Interviewer: The target is the CRISPR type III-B/RAMP module-associated protein Cmr5 from Thomasclavelia: MNKKNVNAYITTAYDALKDSSMVENNKLTDNYKAQISAFGASIIMGNVKTAIAYFCKNKDKEVIMKVIYKTLKKGSDLKKITGADLFNDVVNETYSKDDVLEAAIAIKLAMNLFEDVEQNRVDE

The starting nanobody, numbered sequentially along its chain, is: QVQLVESGGGLVQAGGSLRLSCAASGFTFPIVAVYWYRQAPGKEREWVAAIIVFVDRTEYADSVKGRFTISRDNAKNTVYLQMNSLKPEDTAVYYCYVKSLGKYWGQGTQVTVSA

Computed backbone of the complex, before any changes:
Amino acid sequence: MNKKNVNAYITTAYDALKDSSMVENNKLTDNYKAQISAFGASIIMGNVKTAIAYFCKNKDKEVIMKVIYKTLKKGSDLKKITGADLFNDVVNETYSKDDVLEAAIAIKLAMNLFEDVEQNRVDE
Amino acid sequence: QVQLVESGGGLVQAGGSLRLSCAASGFTFPIVAVYWYRQAPGKEREWVAAIIVFVDRTEYADSVKGRFTISRDNAKNTVYLQMNSLKPEDTAVYYCYVKSLGKYWGQGTQVTVSA
Repeated sequence: MNKKNVNAYITTAYDALKDSSMVENNKLTDNYKAQISAFGASIIMGNVKTAIAYFCKNKDKEVIMKVIYKTLKKGSDLKKITGADLFNDVVNETYSKDDVLEAAIAIKLAMNLFEDVEQNRVDE
Repeated sequence: QVQLVESGGGLVQAGGSLRLSCAASGFTFPIVAVYWYRQAPGKEREWVAAIIVFVDRTEYADSVKGRFTISRDNAKNTVYLQMNSLKPEDTAVYYCYVKSLGKYWGQGTQVTVSA
């Protein structure tokens, strides 16, 4: 895994998360850390196309595919993209398995920059 | 030992300004992000502003956007919240919250905005 590529995605991943329904008032709205980890595991244990297709057919999980796509394709508009866009660009080899994994890692790291209300309700 | 010291609170008339400081010391790992929260009497603590040092971003709650500015003095490990055009609904205890390797809350500073 190219550490330089993951670092280059972190800021874009932060911006993509902030602009998505996954974040509201600087807080994650659900347990997305577990879901992004499950996505990564699905790629490793299976293949990237199958993992994306599985996440796209569940509306609660499709937002994760949109955020991955936004992270990979700077300048894209979350309101205009779908999970199918990520799938198609993997099928047509615009993005590799490693690109998707690097983006997923960057997104998981960037999630730590937002507050998890349930994890942070108790002081110290 | 990690310490967070908030200061700069006080009583101010509506329309006035205050500058809060959050001085951080004793951190062995780099500060990743600093957040301001506030809690008004009888209400839940709410997020106000953030400076995400790691990605060089500032963020604001809609209720304070355009009026509050968060900034950082890198040399002093101090974060500021400049609060302009204050309103009575800004009355609250303001807390500094710092992410590094761990998560740390300050003790809070009272801001009171009179009509």

Designer: All structures and binding outcomes here are computed predictions, not experimental measurements.

Interviewer: One variant gives the binder leucine in place of Ile52, threonine in place of Tyr97 and phenylalanine in place of Tyr104. Ile52, in CDR2, rests against the target's Tyr14 and Leu113; the two CDR3 tyrosines make no lasting contact. Is this a weaker or stronger partner?

Designer: Far weaker, the prediction says. No reliable binding pose emerges, and the three changes cannot be judged separately. The starting sequence remains the working design.

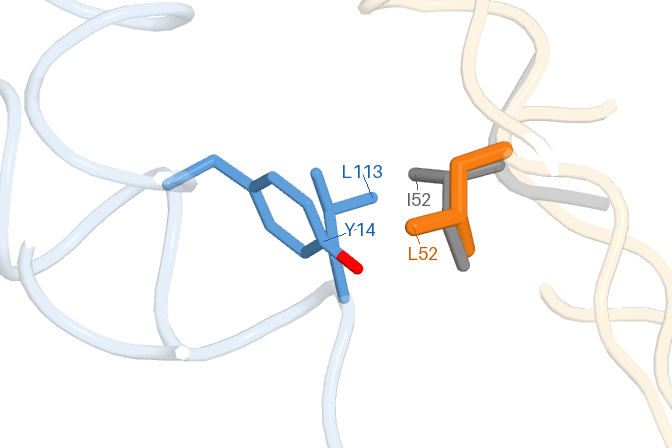
Leucine in place of Ile52 near the target's Tyr14 and Leu113, with the old side chain gray, the new one orange and target residues blue. In every panel, a dashed line is a polar contact in that particular model; the text counts only contacts that most of the models share.

Interviewer: Verdict on proline in place of Val55, methionine in place of Lys99 and glutamate in place of Tyr104? Val55, in CDR2, touches the target's Ile10, Thr11, Tyr14 and Leu113. Lys99, in CDR3, hydrogen-bonds to the target backbone at Asn112 and Phe114.

Designer: Predicted to be highly detrimental, with no convincing complex. Proline restricts a loop's backbone and methionine lacks lysine's amino group, so either could contribute.

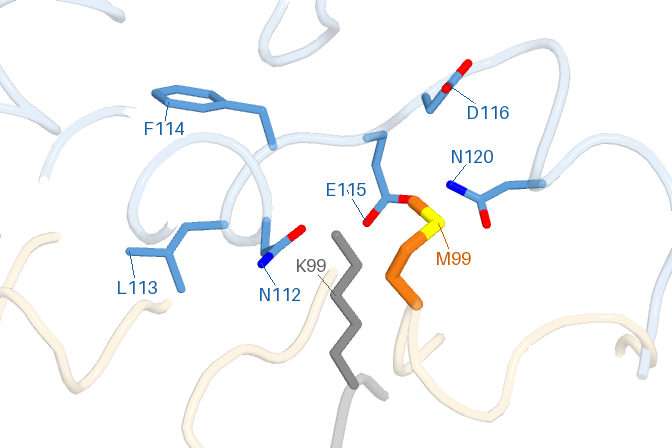
Methionine in place of Lys99, laid onto the earlier pose near the target's Asn112 and Phe114.

Interviewer: The binder's Tyr35, in CDR1, hydrogen-bonds to the backbone of the target's Leu113. Could arginine in place of Tyr35, serine in place of Val55 and tryptophan in place of Tyr104 tighten the hold?

Designer: No, the modelled hold is much looser, and the binder finds no dependable position. Disturbing that bond and Val55's nonpolar packing together may be too much.

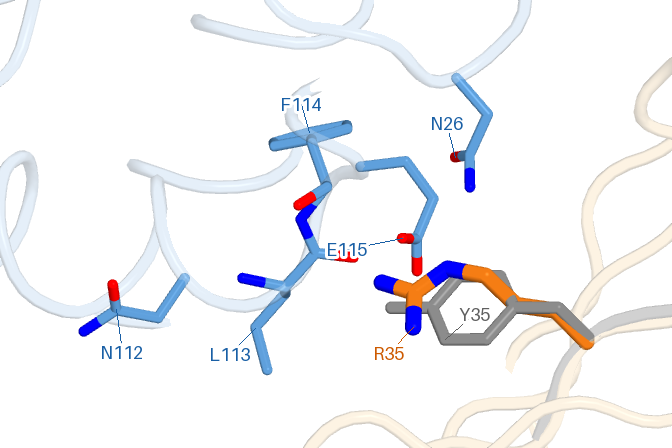
Arginine in place of Tyr35, laid onto the earlier pose near the target's Asn26 and Leu113.

Interviewer: Does histidine in place of Tyr104, alone, make a weaker or stronger partner?

Designer: Apparently neither, as computed. Like tyrosine, histidine makes no consistent contact, suggesting this position contributes little. The working design keeps Tyr104.

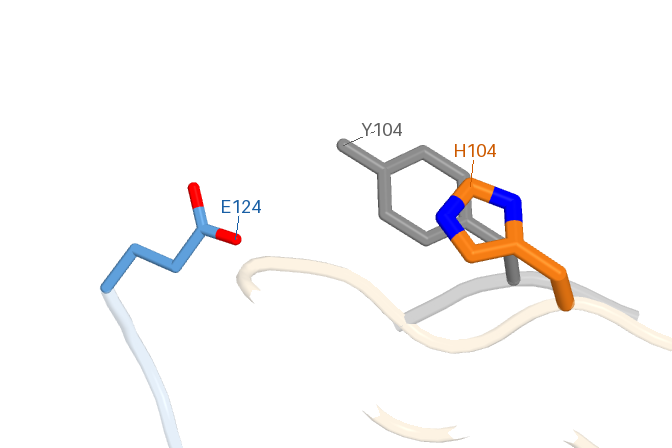
Histidine in place of Tyr104, shown with the target's Glu124.

Interviewer: Verdict on glutamate in place of Ile52, alanine in place of Tyr97 and arginine in place of Lys99? That alters the packing residue at Tyr14 and Leu113, and the one bonding to the target backbone.

Designer: Severely detrimental in the prediction, with no trustworthy pose. A charge in a nonpolar contact could be costly, and arginine has a different shape from lysine, but neither effect is isolated.

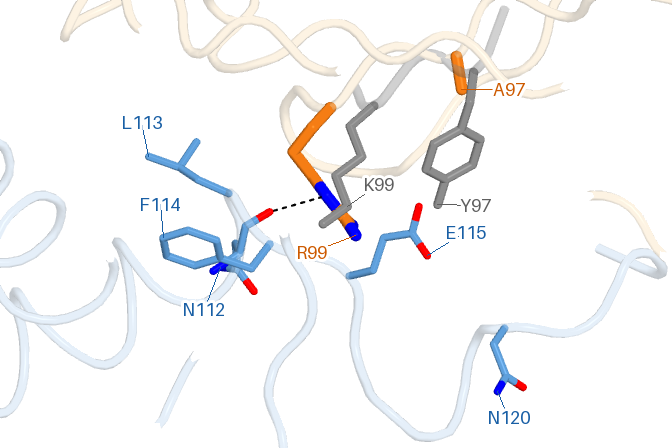
Arginine in place of Lys99 and alanine in place of Tyr97, near the target's Asn112 to Glu115.

Interviewer: Could leucine in place of Lys99, by itself, give a tighter hold?

Designer: No, a far looser one is predicted, without a credible pose. Leucine's side chain cannot donate hydrogen bonds, so the links to the backbone of Asn112 and Phe114 probably matter greatly.

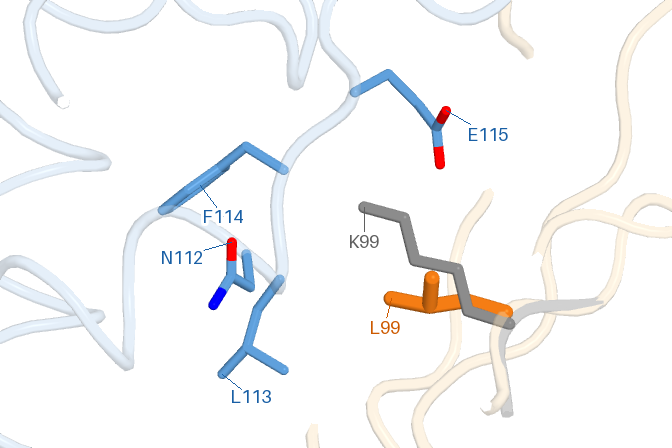
Leucine in place of Lys99, laid onto the earlier pose near the target's Asn112 and Phe114.

Interviewer: The binder's Arg57, in CDR2, lies against the target's Tyr14 and forms a salt bridge with Asp15. Is the variant with isoleucine in place of Arg57 weaker or stronger?

Designer: Much weaker, it appears from the modelling, and no clear pose remains. Isoleucine offers nonpolar surface but has neither the reach nor the charge to pair with Asp15. The starting design still stands.

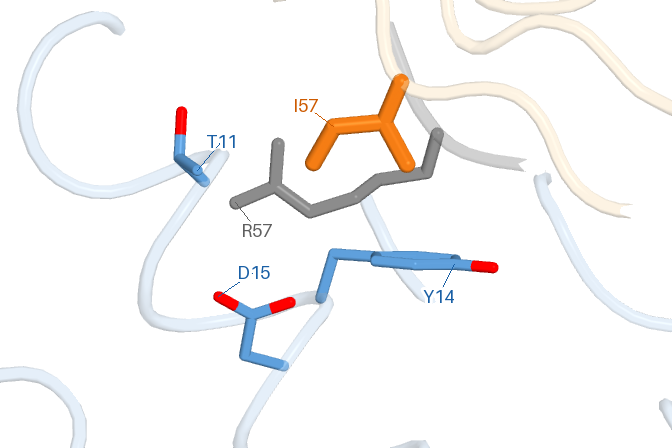
Isoleucine in place of Arg57, near the target's Tyr14 and Asp15.

Interviewer: Verdict on arginine in place of Tyr97, which has no regular contact with the target?

Designer: Predicted to be beneficial. Arg97 meets the target's Glu115 and forms a salt bridge with it, while the binder's Tyr35 gains contact with Asn26. A long, positive side chain seems to exploit an acidic partner that tyrosine leaves unused. This becomes the working design.

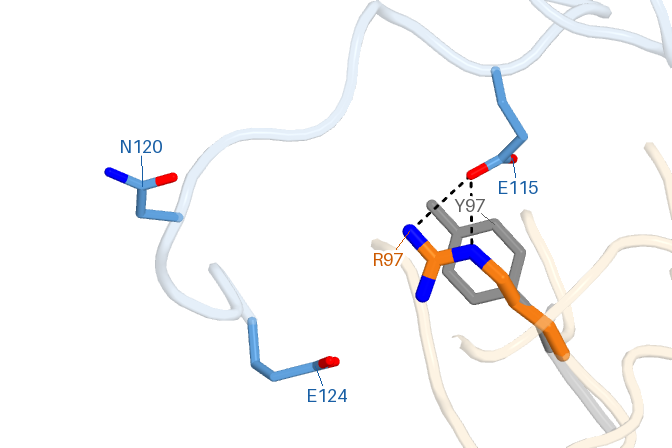
Arginine in place of Tyr97, with the target's Glu115, Asn120 and Glu124.

Interviewer: Now take isoleucine in place of Tyr35, glutamate in place of Ala50 and asparagine in place of Val55. Ala50, in CDR2, only grazes the target's Asn26. Tyr35 engages Asn26 and Leu113, and Val55 covers Thr11, Tyr14 and Leu113. A tighter hold?

Designer: No, the computed hold is looser, and the binder sits differently. Glu50 hydrogen-bonds to Tyr14 and forms a salt bridge with Lys18, but Ile35 loses touch and Asn55 just brushes Asp15. The new polar contacts apparently don't repay the losses, so the variant is dropped.

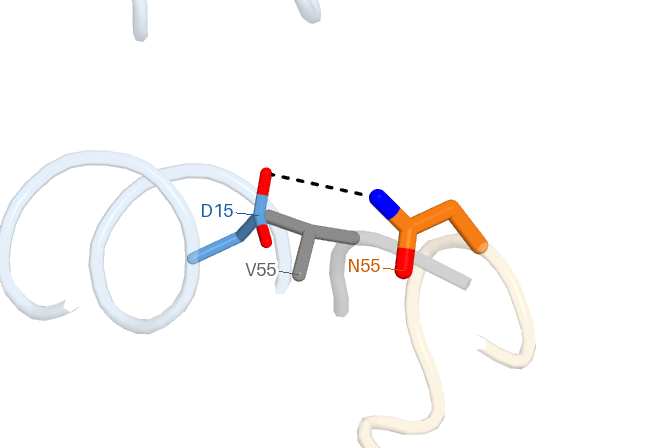
Asparagine in place of Val55 near the target's Asp15, with the old binder laid onto the new pose.

Interviewer: What about methionine in place of Arg57, at the target's Tyr14 and Asp15? Weaker or stronger?

Designer: Far weaker by prediction, with no well-defined complex. Methionine is long and flexible, yet fares as badly as isoleucine. That points to the missing positive charge, so Arg57 stays.

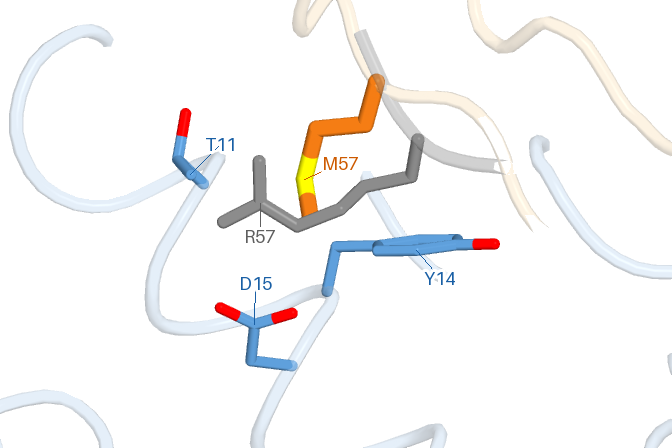
Methionine in place of Arg57, near the target's Thr11, Tyr14 and Asp15.

Interviewer: Verdict on valine in place of Ile52, which packs against Tyr14 and Leu113?

Designer: Beneficial, according to the prediction. Valine touches the same two residues, so the contacts don't explain the gain. It keeps the branched shape with one carbon fewer and may simply fit more easily. Val52 joins Arg97 in the working design.

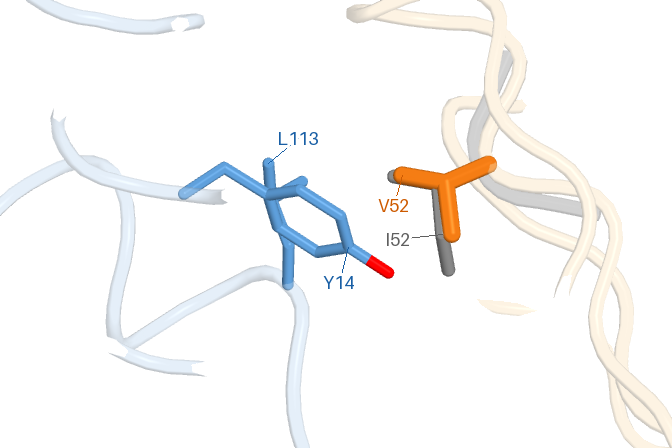
Valine in place of Ile52, beside the target's Tyr14 and Leu113.

Interviewer: Could leucine in place of Val55 tighten the hold on the target's Thr11, Tyr14 and Leu113?

Designer: No, it is expected to loosen it. Leucine reaches the same three residues, leaving no obvious explanation, though its extra bulk may be awkward here.

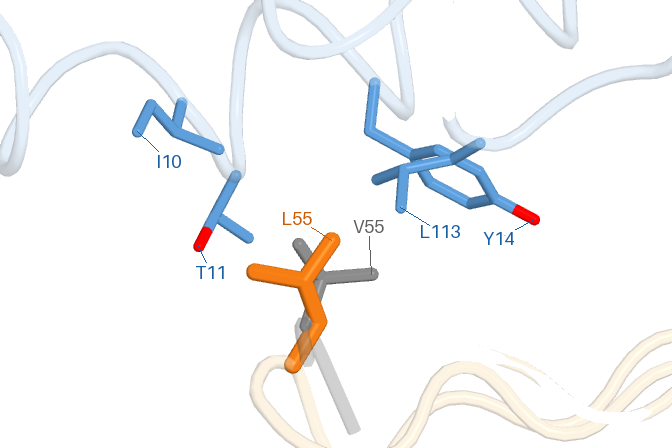
Leucine in place of Val55, with the target's Ile10, Thr11, Tyr14 and Leu113.

Interviewer: And isoleucine in place of Val55, at that same patch? A weaker or stronger partner?

Designer: Weaker, as modelled. It keeps Thr11 and Tyr14 but loses Leu113, and the binder's neighboring Phe54 loses Leu113 too. Both larger side chains fare worse, which suggests the space suits valine's size. Val55 stays.

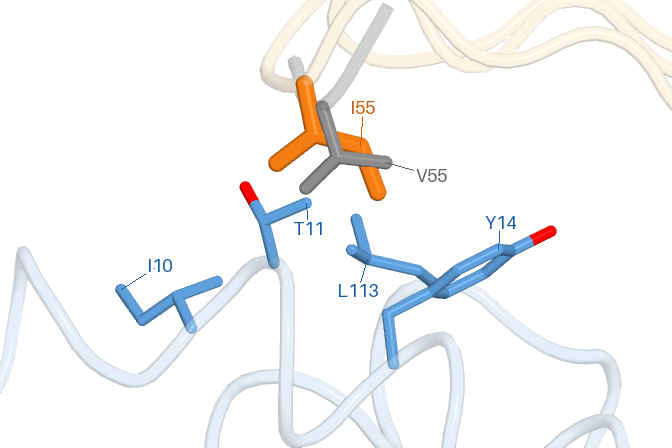
Isoleucine in place of Val55, with the target's Ile10, Thr11, Tyr14 and Leu113.

Interviewer: Verdict on aspartate in place of Arg97, the salt-bridge partner of the target's Glu115?

Designer: Strongly detrimental in the prediction, with no reliable pose. Aspartate removes the pairing and probably repels Glu115 as well, which could explain so large a loss where neutral tyrosine is tolerated.

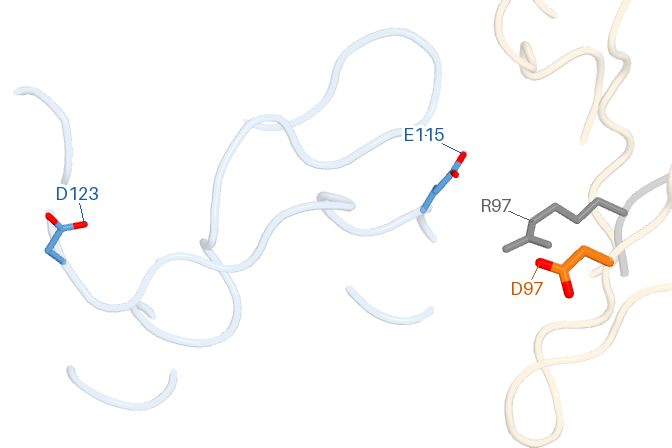
Aspartate in place of Arg97, with the target's Glu115 and Asp123.

Interviewer: Consider three CDR2 changes: isoleucine in place of Val53, isoleucine in place of Thr58 and aspartate in place of Glu59. Val53 and Thr58 make no lasting contact, while Glu59 touches the target's Lys18 and forms a salt bridge with it. A tighter hold?

Designer: Yes, a tighter one is predicted. Asp59 still touches Lys18 but loses the salt bridge, and neither isoleucine engages the target, so the contacts don't account for it. The changes might influence the loop's shape, but none can be credited individually. All three enter the working design.

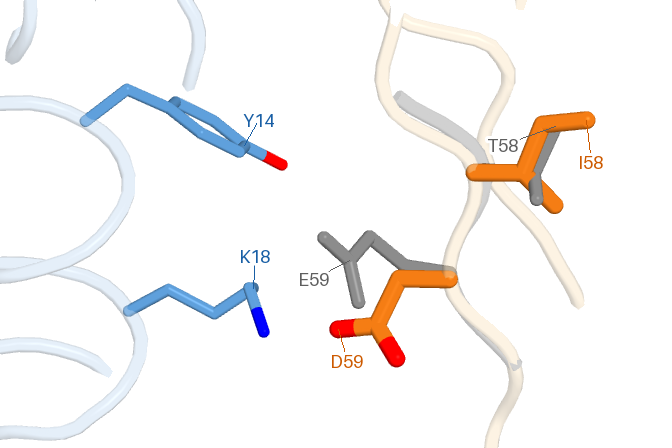
Aspartate in place of Glu59 and isoleucine in place of Thr58, with the target's Tyr14 and Lys18.

Interviewer: Take asparagine in place of Tyr35, glycine in place of Arg57 and valine in place of Arg97. The existing residues engage the target's Asn26 and Leu113, Tyr14 and Asp15, and Glu115, respectively. Weaker or stronger?

Designer: Much weaker, the modelling suggests, and no convincing pose survives. Both arginines' salt bridges go along with the tyrosine ring, plausibly removing several anchors at once. The working design is unchanged.

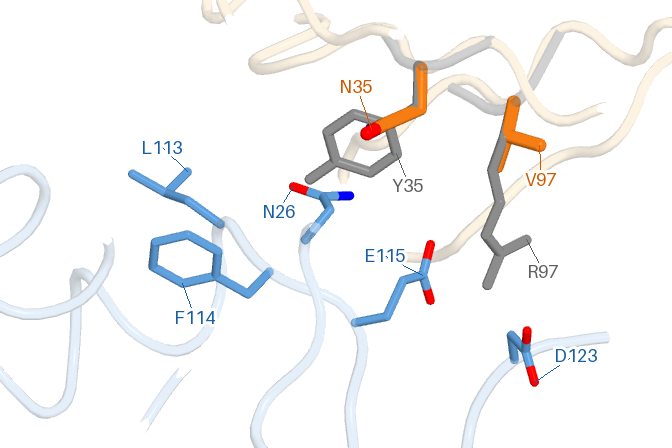
Asparagine in place of Tyr35 and valine in place of Arg97, laid onto the earlier pose near the target's Asn26, Leu113 and Glu115.

Interviewer: Which design comes out best overall?

Designer: The one carrying Val52, Ile53, Ile58, Asp59 and Arg97. It is predicted to bind far better than the start, with moderate confidence in the interface. Its sequence is: QVQLVESGGGLVQAGGSLRLSCAASGFTFPIVAVYWYRQAPGKEREWVAAIVIFVDRIDYADSVKGRFTISRDNAKNTVYLQMNSLKPEDTAVYYCRVKSLGKYWGQGTQVTVSA

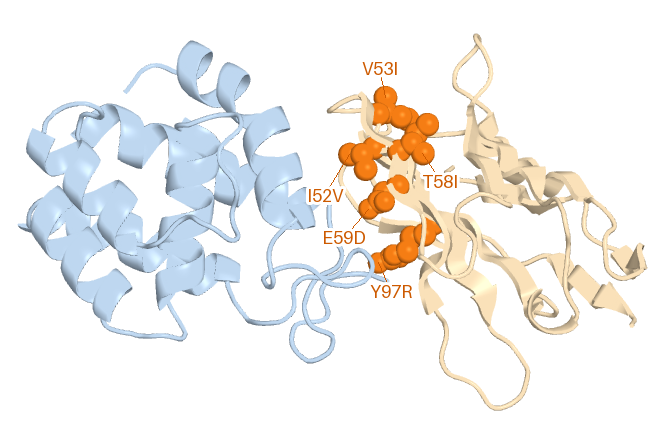
The whole final complex, with the target pale blue, the binder pale orange and side chains that differ from the start as orange spheres.

Interviewer: What does this target want from a binder?

Designer: The predictions favor compact nonpolar side chains against the target's helical patch around Tyr14 and Leu113: valine at binder positions 52 and 55, with Phe54 alongside on Ile10 and Leu113. Around that patch, they favor positive residues: Arg57 for the target's Asp15, Arg97 for Glu115 and Lys99 for the backbone at Asn112.

The binder's Tyr35 bonds to the backbone of Leu113 and looks worth keeping, though it is never changed alone. In the final model, the binder's Tyr37 hydrogen-bonds to Asn26, Trp47 rests on Asn25 and Asn26, Asp59 touches Lys18, and Lys103 pairs with Glu115 and Asp116; of these four, only position 59 is varied.

The predictions disfavor extra bulk at 55, nonpolar replacements at 57 or 99, and a negative charge at 97, facing the target's acidic loop.